The surface covered by this binder is a stretch of beta sheet, with adjoining loops, on the ketosteroid isomerase-related protein of Haloferax larsenii. Hydrophobic side chains lie there among charged and polar ones.

Target sequence: MQQSDPNVTQQVTALRRRRILPIRTRTPAVHPDATYLARLYYTALDDHGYDTLQELLCPTFVHDREDMTLDGRDEFVSFMRDGRPQTETTHVIDQYIQSKHGDEIVVRGHLEDSSGDELFVFLDRFRAREGKLVELKTFTRTPN

Starting binder, a 67-residue minibinder: MRSLEEIFYEIAEEFVDEAREEGDGVVKLTMADGEVRYIFRDTDGEVVFVTPEELEEYRRRGLILRR

Folding the sequences together gives this model.
């Protein structure tokens, strides 16, 4: 059987057909460490808090982008300090999804410049372990 | 190149615990953390993934594409 190209209808159909085991958790005290870390991560970037940023990341932190990978905390922080074309920014979270145990968060948001103009839309998937970010996957698009 | 929406929906599927049709082309999703989301087509034909509050706004404004 041949696979057709992905389309919106296929995505909706796949989600509608998904069946999974019932969730047994009633735990209101889940501590989604990834969510706390992600919020602090965005604040650190926008405030140029590179010491804070370094403290959030494990030494082997990997930032995976569609066209490149920044491998290791030191490489990543150096890039954020010296390699960004604009540092006067605001990361705005538009929607997010959390994993059951707080070890992942998926963020859909947009980046604003100092004038409040939208620069990019982004999708960030963070993974956390033992109170540090261990991985980030980022997708960006120019706004419509 | 895949749109951000397409990528978001592919990843979001990993976080869905249960999906139930609500009628009128709206699917209710129980997410892994217990939160609720809805997915459906708006009147422009775009697939949207929204909170319960946002769904109520779409219904109030008549912006849900019926199947």
């Amino acid at each position: 059987m041949q696979q057709s190209d992905p389309n919106v209808t296929q995505q909706v159909t796949a989600l509608r057909r998904r069946r999974i085991l019932p969730i047994r958790t009633r735990t209101p005290a889940v501590h989604p460490d990834a969510t706390y870390l992600a919020r602090l991560y965005y604040t650190a970037l926008d405030d140029h808090g590179y010491d804070t940023l370094q403290e959030l990341l494990c030494p082997t932190f990997v930032h995976d982008r569609e066209d490149m990978t920044l491998d290791g905390r030191d490489e990543f922080v150096s890039f954020m300090r010296d390699g960004r074309p604009q540092t006067e920014t605001t990361h705005v979270i538009d929607q997010y999804i959390q994993s059951k145990h707080g070890d992942e968060i998926v963020v859909r948001g947009h980046l604003e410049d100092s004038s409040g103009d939208e620069l990019f839309v982004f999708l960030d998937r963070f993974r956390a372990r033992e109170g540090k970010l261990v991985e980030l996957k980022t997708f960006t698009r120019t706004p419509n | 190149m895949r749109s951000l929406e397409e990528i978001f929906y592919e990843i979001a599927e990993e976080f869905v615990d249960e999906a139930r049709e609500e009628g009128d082309g709206v699917v209710k999703l129980t997410m892994a953390d217990g939160e609720v989301r809805y997915i459906f087509r708006d009147t422009d034909g775009e697939v949207v993934f929204v909170t319960p509050e946002e769904l109520e706004e779409y219904r109030r404004r008549g912006l849900i594409l019926r199947r």

At the start, the binder lays its first helix across target Ile97, Val106, Leu123 and Phe139, and forms salt bridges with target Arg108 and Arg125. All structures and effects described here are inferred by a computer model, not measured. Each mutant carries one or more swaps in the binder and is compared with the parent, the best design up to that point.

## Mutant 1: F8W

Phe8, in the binder's first helix, rests against target Ile97, Val106, Arg108 and Leu123. With tryptophan there, the design is expected to be a stronger binder, and it becomes the parent. Trp8 keeps those partners and adds target Gln95 and Tyr96, while the binder shifts and brings its Leu63 against target Val12. The larger ring probably helps by covering more of the sheet.

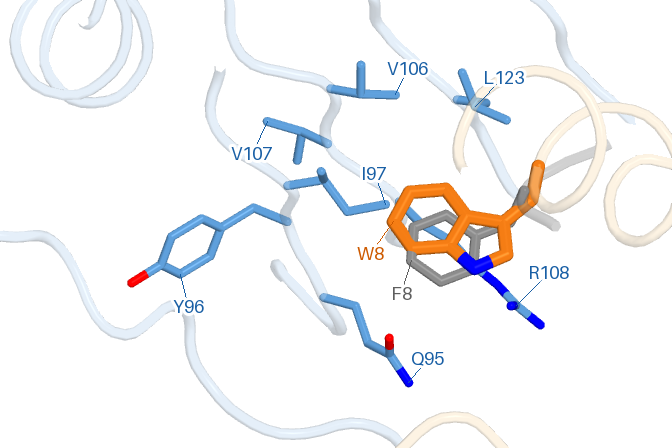
F8W near target Gln95, Tyr96, Ile97, Val106, Arg108 and Leu123, with the old binder laid onto the new pose, the old side chain gray, the new one orange and target residues blue. These views use one predicted model apiece and draw its polar contacts as dashes; the description keeps to bonds found in a majority of the models.

## Mutant 2: R2P+Y58L+R61Q

Binder Arg2 makes a backbone hydrogen bond to target Arg141. In the second helix, Tyr58 lies against target Leu15, and Arg61 grazes target Gln11 and Leu15. The mutant ranks about level with the parent, which stays. It docks differently, with Leu58 against target Lys100 and no lasting contact from Pro2 or Gln61, so the tie says little about any one swap.

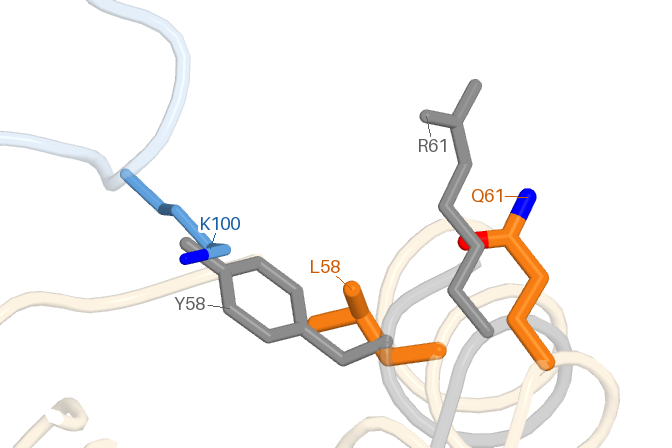
Y58L and R61Q with target Lys100, the old binder laid onto the new pose.

## Mutant 3: L29Y

Leu29, in the binder's first strand, has no regular partner on the target. Tyrosine here is predicted to be very harmful. It finds no partner either, so the contacts do not explain the loss; the bulkier ring may disturb the binder's own packing.

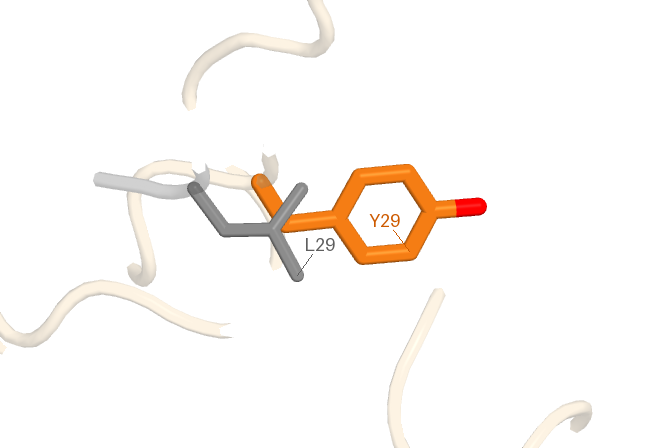
L29Y, with no target residue close enough to be drawn.

## Mutant 4: Y9E

Tyr9, in the binder's first helix, only brushes target Arg108. By the model, the glutamate mutant is far less likely to bind. Glu9 forms no salt bridge with that arginine, and binder Phe49 loses its backbone hydrogen bond to target Gln95. The cost may therefore be indirect, arising from how this parent sits on the sheet.

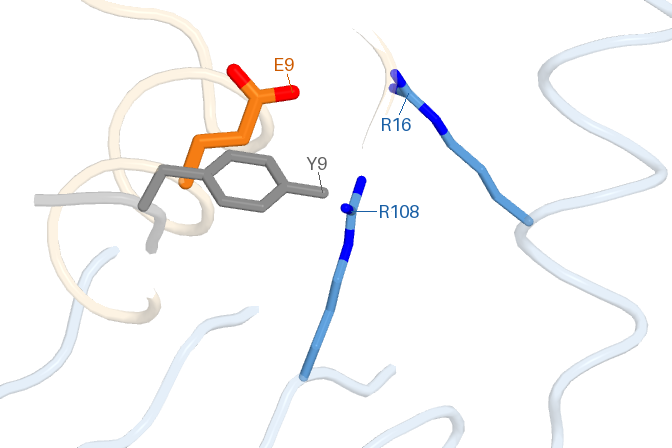
Y9E with target Arg16 and Arg108.

## Mutant 5: T30Q

Binder Thr30, in the first strand, makes no sustained contact with the target. The swap is predicted to be harmless, though no improvement, and is not kept. Gln30 also stays clear of the target. The salt bridge from binder Glu5 to target Arg108 disappears, which suggests that the complex can do without it.

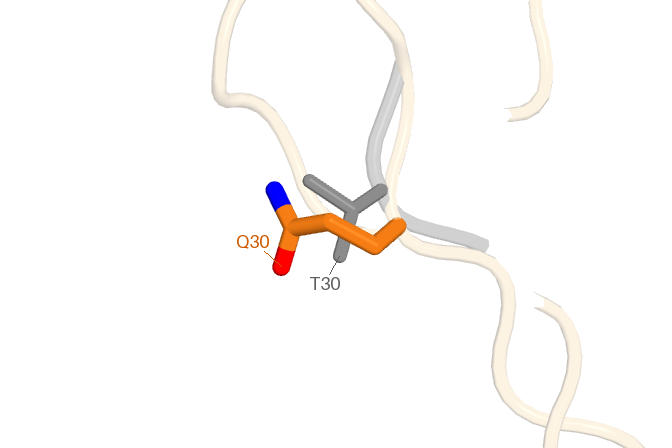
T30Q, with no target residue near enough to be shown.

## Mutant 6: F15R+E57K+Y58F

Phe15, in the binder's first helix, nestles among target Ile97, Gln98, Ser99, Glu104, Val106 and Arg125. Binder Tyr58 leans on target Leu15, which Glu57 just reaches. This mutant ranks far worse, and the model cannot place it reliably. Putting a charge where a ring covers isoleucine and valine is a plausible cause, although the other swaps may contribute.

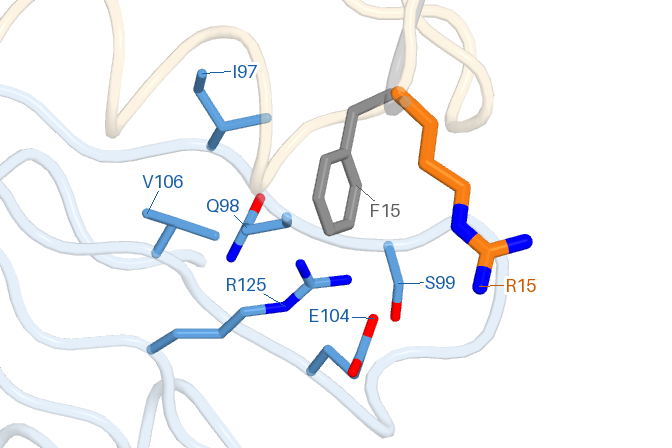
F15R laid onto the parent's pose, with target Ile97, Gln98, Ser99, Glu104, Val106 and Arg125.

## Mutant 7: R2D+E14M+V48T

Binder Arg2 bonds through the backbone to target Arg141, Glu14 pairs with target Arg125, and Val48 in the third strand has no steady partner. Together the swaps are predicted to destabilize the complex greatly. Asp2 keeps the backbone bond, Met14 hardly reaches Arg125, and Thr48 gains a hydrogen bond to target Arg16. The lost salt bridge is conspicuous, but its effect cannot be separated from the rest.

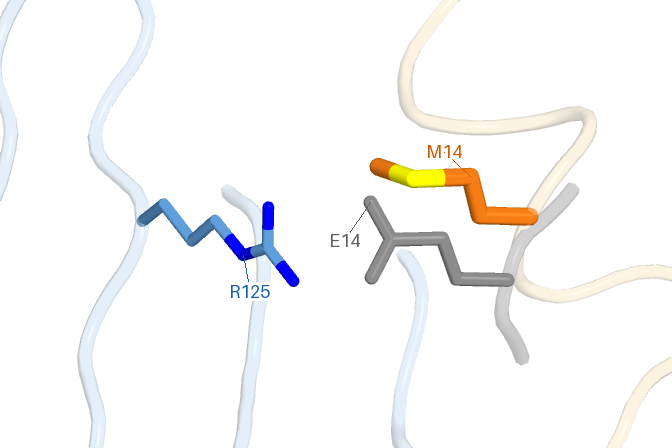
E14M with target Arg125.

## Mutant 8: M1I+D33E+R61E

Two binder loop residues, Met1 and Asp33, lie against target Arg141 and Gln98 respectively, while Arg61 skims target Gln11 and Leu15. A much weaker binder is expected from this combination. No dependable pose emerges, leaving no contacts to show which swap is responsible.

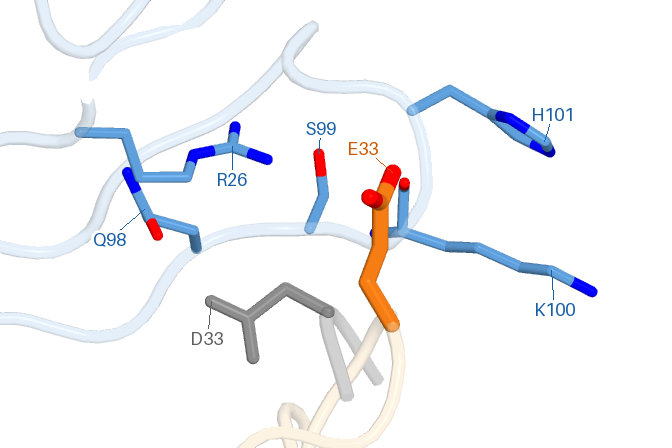
D33E laid onto the parent's pose, with target Arg26, Gln98, Ser99, Lys100 and His101.

## Mutant 9: M1Q+I7Q+E57W

Binder Met1 touches target Arg141, Ile7 in the first helix covers target Leu123 and Phe139, and Glu57 lightly meets target Leu15. The mutant ranks worse than the parent. Both glutamines keep the old partners, and Trp57 settles against target Val12. One likely cost is that Gln7 presents a polar amide to two hydrophobic side chains, though this swap is not tested alone.

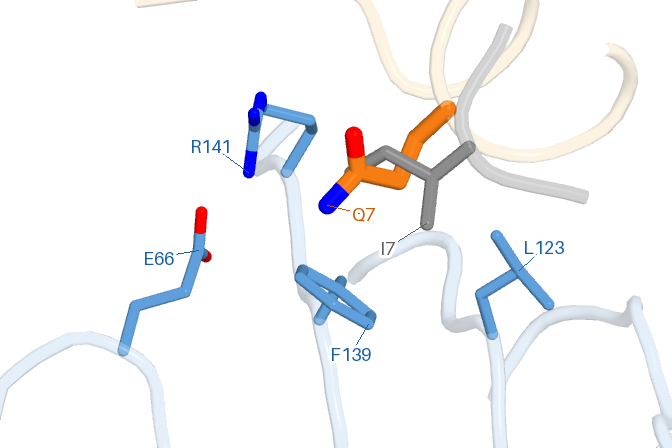
I7Q with target Glu66, Leu123, Phe139 and Arg141.

## Mutant 10: F15G

This swap removes the binder ring that lies over target Ile97, Val106 and their polar neighbors. The predicted harm is large, and the model finds no convincing placement for the mutant. Here the effect belongs to position 15 alone. Glycine probably leaves the patch uncovered, and its flexibility may also loosen the helix.

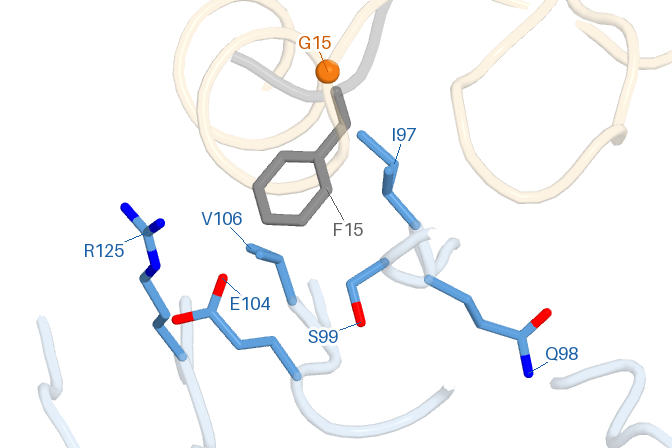
F15G laid onto the parent's pose, with target Ile97, Gln98, Ser99, Glu104, Val106 and Arg125.

## Mutant 11: R2K+Y9E+Y58W

In the parent, Arg2 has its backbone bond to target Arg141, Tyr9 grazes target Arg108, and Tyr58 rests on target Leu15. The model makes this mutant much less likely to bind. Lys2 preserves the bond, but neither Glu9 nor Trp58 holds a contact. The binder shifts, lifting Ala32 from target Lys100 and Leu63 from target Val12. Y9E alone is costly in this parent and may account for much of the loss.

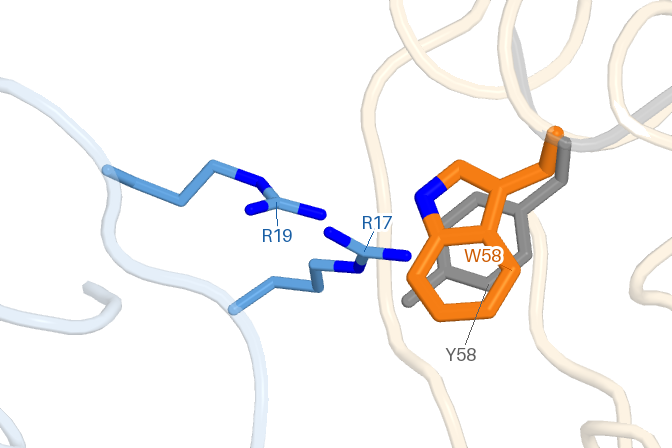
Y58W with target Arg17 and Arg19, the old binder laid onto the new pose.

## Mutant 12: Y9E+G25P+K28L

Binder Tyr9 has only its light touch on target Arg108. Gly25, in a loop, and Lys28, in the first strand, have no consistent target contacts. The mutant is expected to be a much stronger binder and becomes the parent, carrying all three swaps along with Trp8.

Glu9 and Pro25 do not engage the target, but the pose shifts and Leu28 forms a backbone-to-backbone hydrogen bond with target Gln98. Binder Thr30 pairs likewise with target Tyr96, and Ala32 with target Asp94, so the first strand extends the target's sheet. Ala32 and Asp33 give up their old contacts with target Lys100 and Gln98. In the helix, Phe15 exchanges target Arg125 for Ile105, Ala19 reaches target Lys100, and Glu18 comes near the like charge of target Glu104.

Proline restricts a loop's motion and leucine suits a strand, so the two may favor this pairing. Neither is tested alone, however, and the earlier harm from Y9E shows how much an outcome can depend on the accompanying swaps.

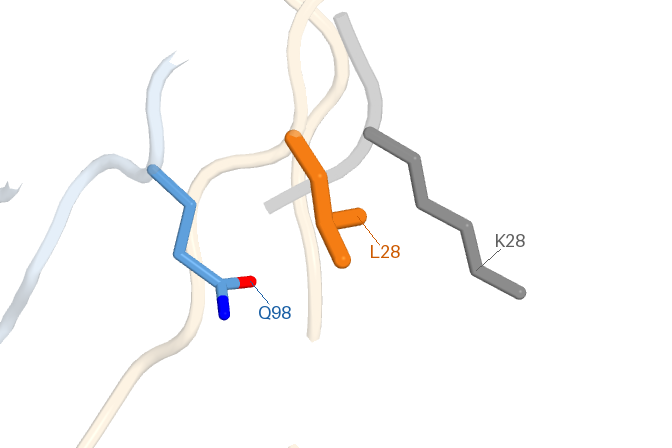
K28L with target Gln98, the old binder laid onto the new pose.

## Mutant 13: E14K

Binder Glu14 forms a salt bridge with target Arg125, and lysine reverses its charge. The ranking hardly moves, and the parent stays. Lys14 now sits close to another positive charge at no evident cost, perhaps because water screens the pair. The bridge appears dispensable here, which also cautions against blaming it for the result of mutant 7.

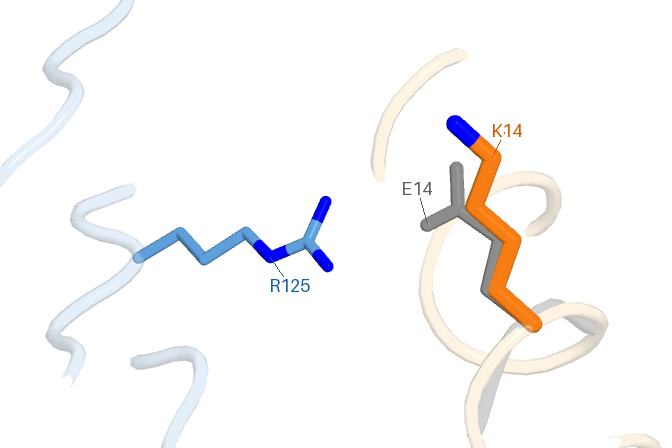
E14K with target Arg125.

## Mutant 14: R2Q+F15H+T30Y

Binder Arg2 bonds to target Arg141, Phe15 sits among target Ile97 to Ser99 and Glu104 to Val106, and Thr30 pairs with and leans on target Tyr96. The swaps are predicted to destabilize the complex. Gln2 and Tyr30 keep their backbone bonds, and Tyr30 adds packing and a hydrogen bond with target Gln98. His15 hydrogen-bonds to target Glu104 but loses Gln98, Ile105 and Val106.

Elsewhere, binder Leu28 loses its backbone pairing, Leu4 leaves target Leu123, and Leu29 leaves target Ile97. The new polar bonds seem not to repay these losses.

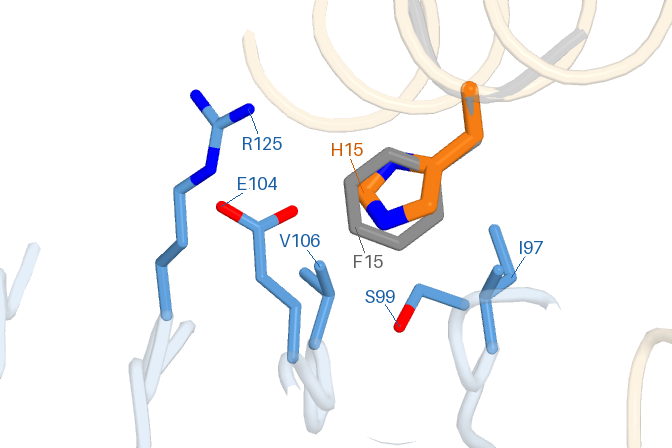
F15H with target Ile97, Ser99, Glu104, Val106 and Arg125, the old binder laid onto the new pose.

## Mutant 15: E5H+F15H+V27E

Binder Glu5 pairs with target Arg108, Phe15 covers the patch around target Ile97 and Val106, and Val27 in the first strand brushes target Ile97, Gln98 and Lys100. This mutant ranks far below the parent. His5 scarcely meets Arg108, His15 again bonds to target Glu104, and Glu27 gains a salt bridge with Lys100. Binder Met31 leaves target Gln95, and the Leu28 backbone bond is lost again, suggesting that added charge pairing is a poor substitute for a well-seated strand.

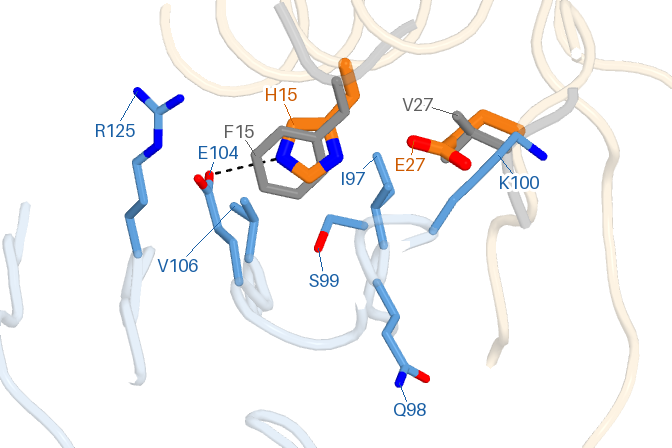
F15H and V27E with target Ile97, Gln98, Ser99, Lys100, Glu104, Val106 and Arg125.

## Mutant 16: W8K+F15K+T30Y

Binder Trp8 and Phe15 flank target Ile97 and Val106, while Thr30 pairs with target Tyr96. Binding is predicted to be far weaker, and the model settles on no trustworthy pose. Two lysines probably cannot replace the broad nonpolar faces of the rings, although the three swaps cannot be weighed separately.

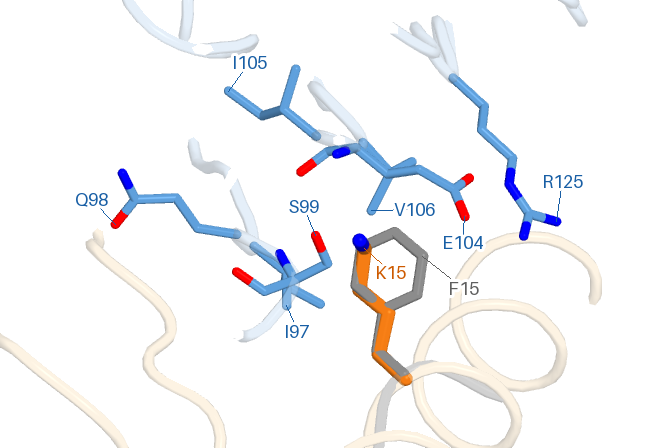
F15K laid onto the parent's pose, with target Ile97, Gln98, Ser99, Glu104, Ile105, Val106 and Arg125.

## Mutant 17: D24Y+T30D+I39E

Asp24, in a binder loop, forms a salt bridge with target Lys100. Thr30 pairs with target Tyr96, and Ile39 in the second strand touches target Ile97. The combination is predicted to be severely harmful. Tyr24 stays against Lys100 without the bridge, and Asp30 and Glu39 lose hold of the target.

As the pose shifts, binder Trp8 gains target Val107, but Val26 and Leu28 lose their backbone bonds and Leu29 leaves target Gln95. Aspartate is a poor strand former and glutamate a poor partner for isoleucine, so either could help undo the pairing.

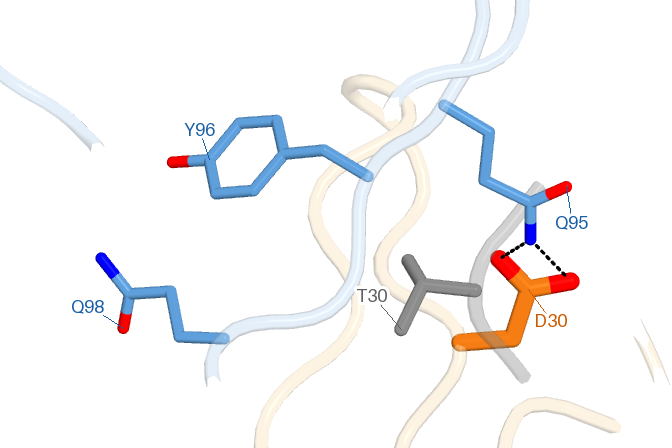
T30D with target Gln95, Tyr96 and Gln98.

## Mutant 18: E13A

Glu13, in the binder's first helix, has no regular target contact. By the model, the alanine mutant is about as likely to bind as the parent, which is retained. Ala13 has no partner either, and a residue that suits helices is probably easy to accommodate away from the interface.

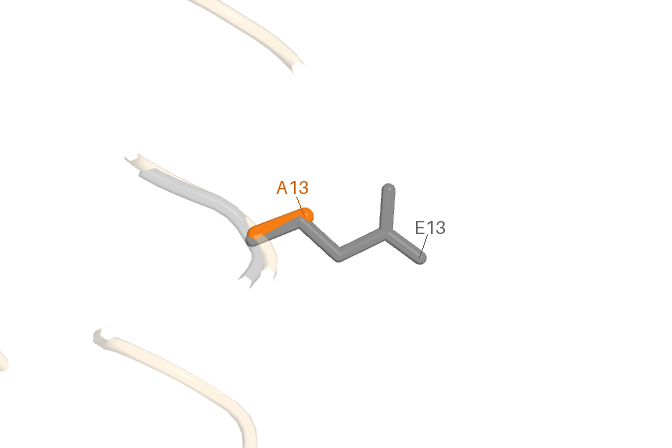
E13A, with no target residue within drawing range.

## Mutant 19: E5S

Binder Glu5 makes the salt bridge with target Arg108. Serine is predicted to leave the stability of the complex about the same, and is not adopted. Ser5 hydrogen-bonds to the arginine instead, while binder Met31 slips off target Gln95. A negative charge seems unnecessary at this position.

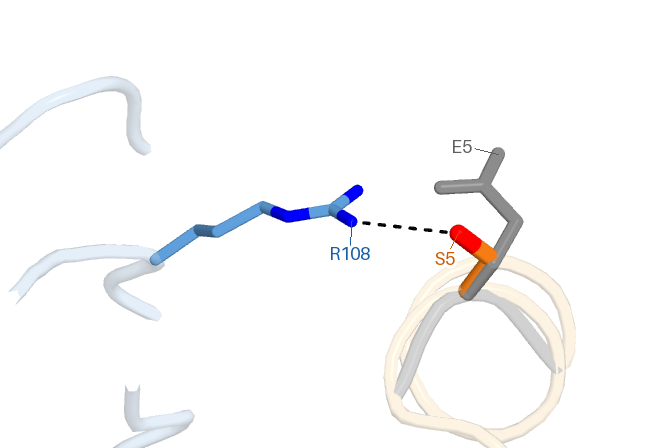
E5S with target Arg108.

## What the target wants from a binder

The best design is mutant 12, which differs from the start by F8W+Y9E+G25P+K28L. It ranks far better than the start, and the model is confident of its interface.

Final binder: MRSLEEIWEEIAEEFVDEAREEGDPVVLLTMADGEVRYIFRDTDGEVVFVTPEELEEYRRRGLILRR

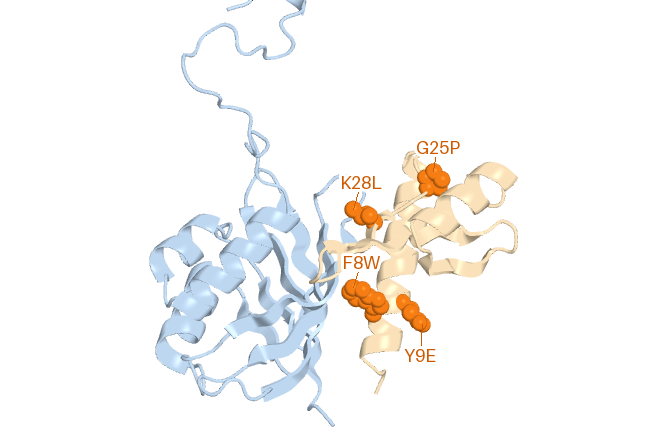
The whole final complex, with the target pale blue, the binder pale orange and the side chains that differ from the start as orange spheres.

The predictions favor a helix that lays nonpolar side chains across target Ile97, Val106, Leu123 and Phe139. Binder Leu4, Ile7, Trp8, Ile11 and Phe15 supply that face. Tryptophan ranks above phenylalanine at position 8, and position 15 appears to need a large hydrophobic ring: every mutant with glycine, histidine, lysine or arginine there ranks worse, though only glycine is tested alone.

They also favor a strand paired along target Asp94, Tyr96 and Gln98 through the backbones of binder residues 32, 30 and 28. Leu29 and Ile39 add nonpolar cover on target Ile97, and the preceding loop holds target Lys100 through Asp24 and Val26. Glu9, Pro25 and Leu28 are supported only as a set.

There is more freedom at binder positions 5, 13 and 14, where serine, alanine and lysine respectively make little predicted difference. The model's results argue against polar or charged residues on the hydrophobic face, tyrosine at position 29 (tested only in the earlier pose), and swaps that gain a side-chain hydrogen bond or salt bridge at the expense of packing or backbone pairing.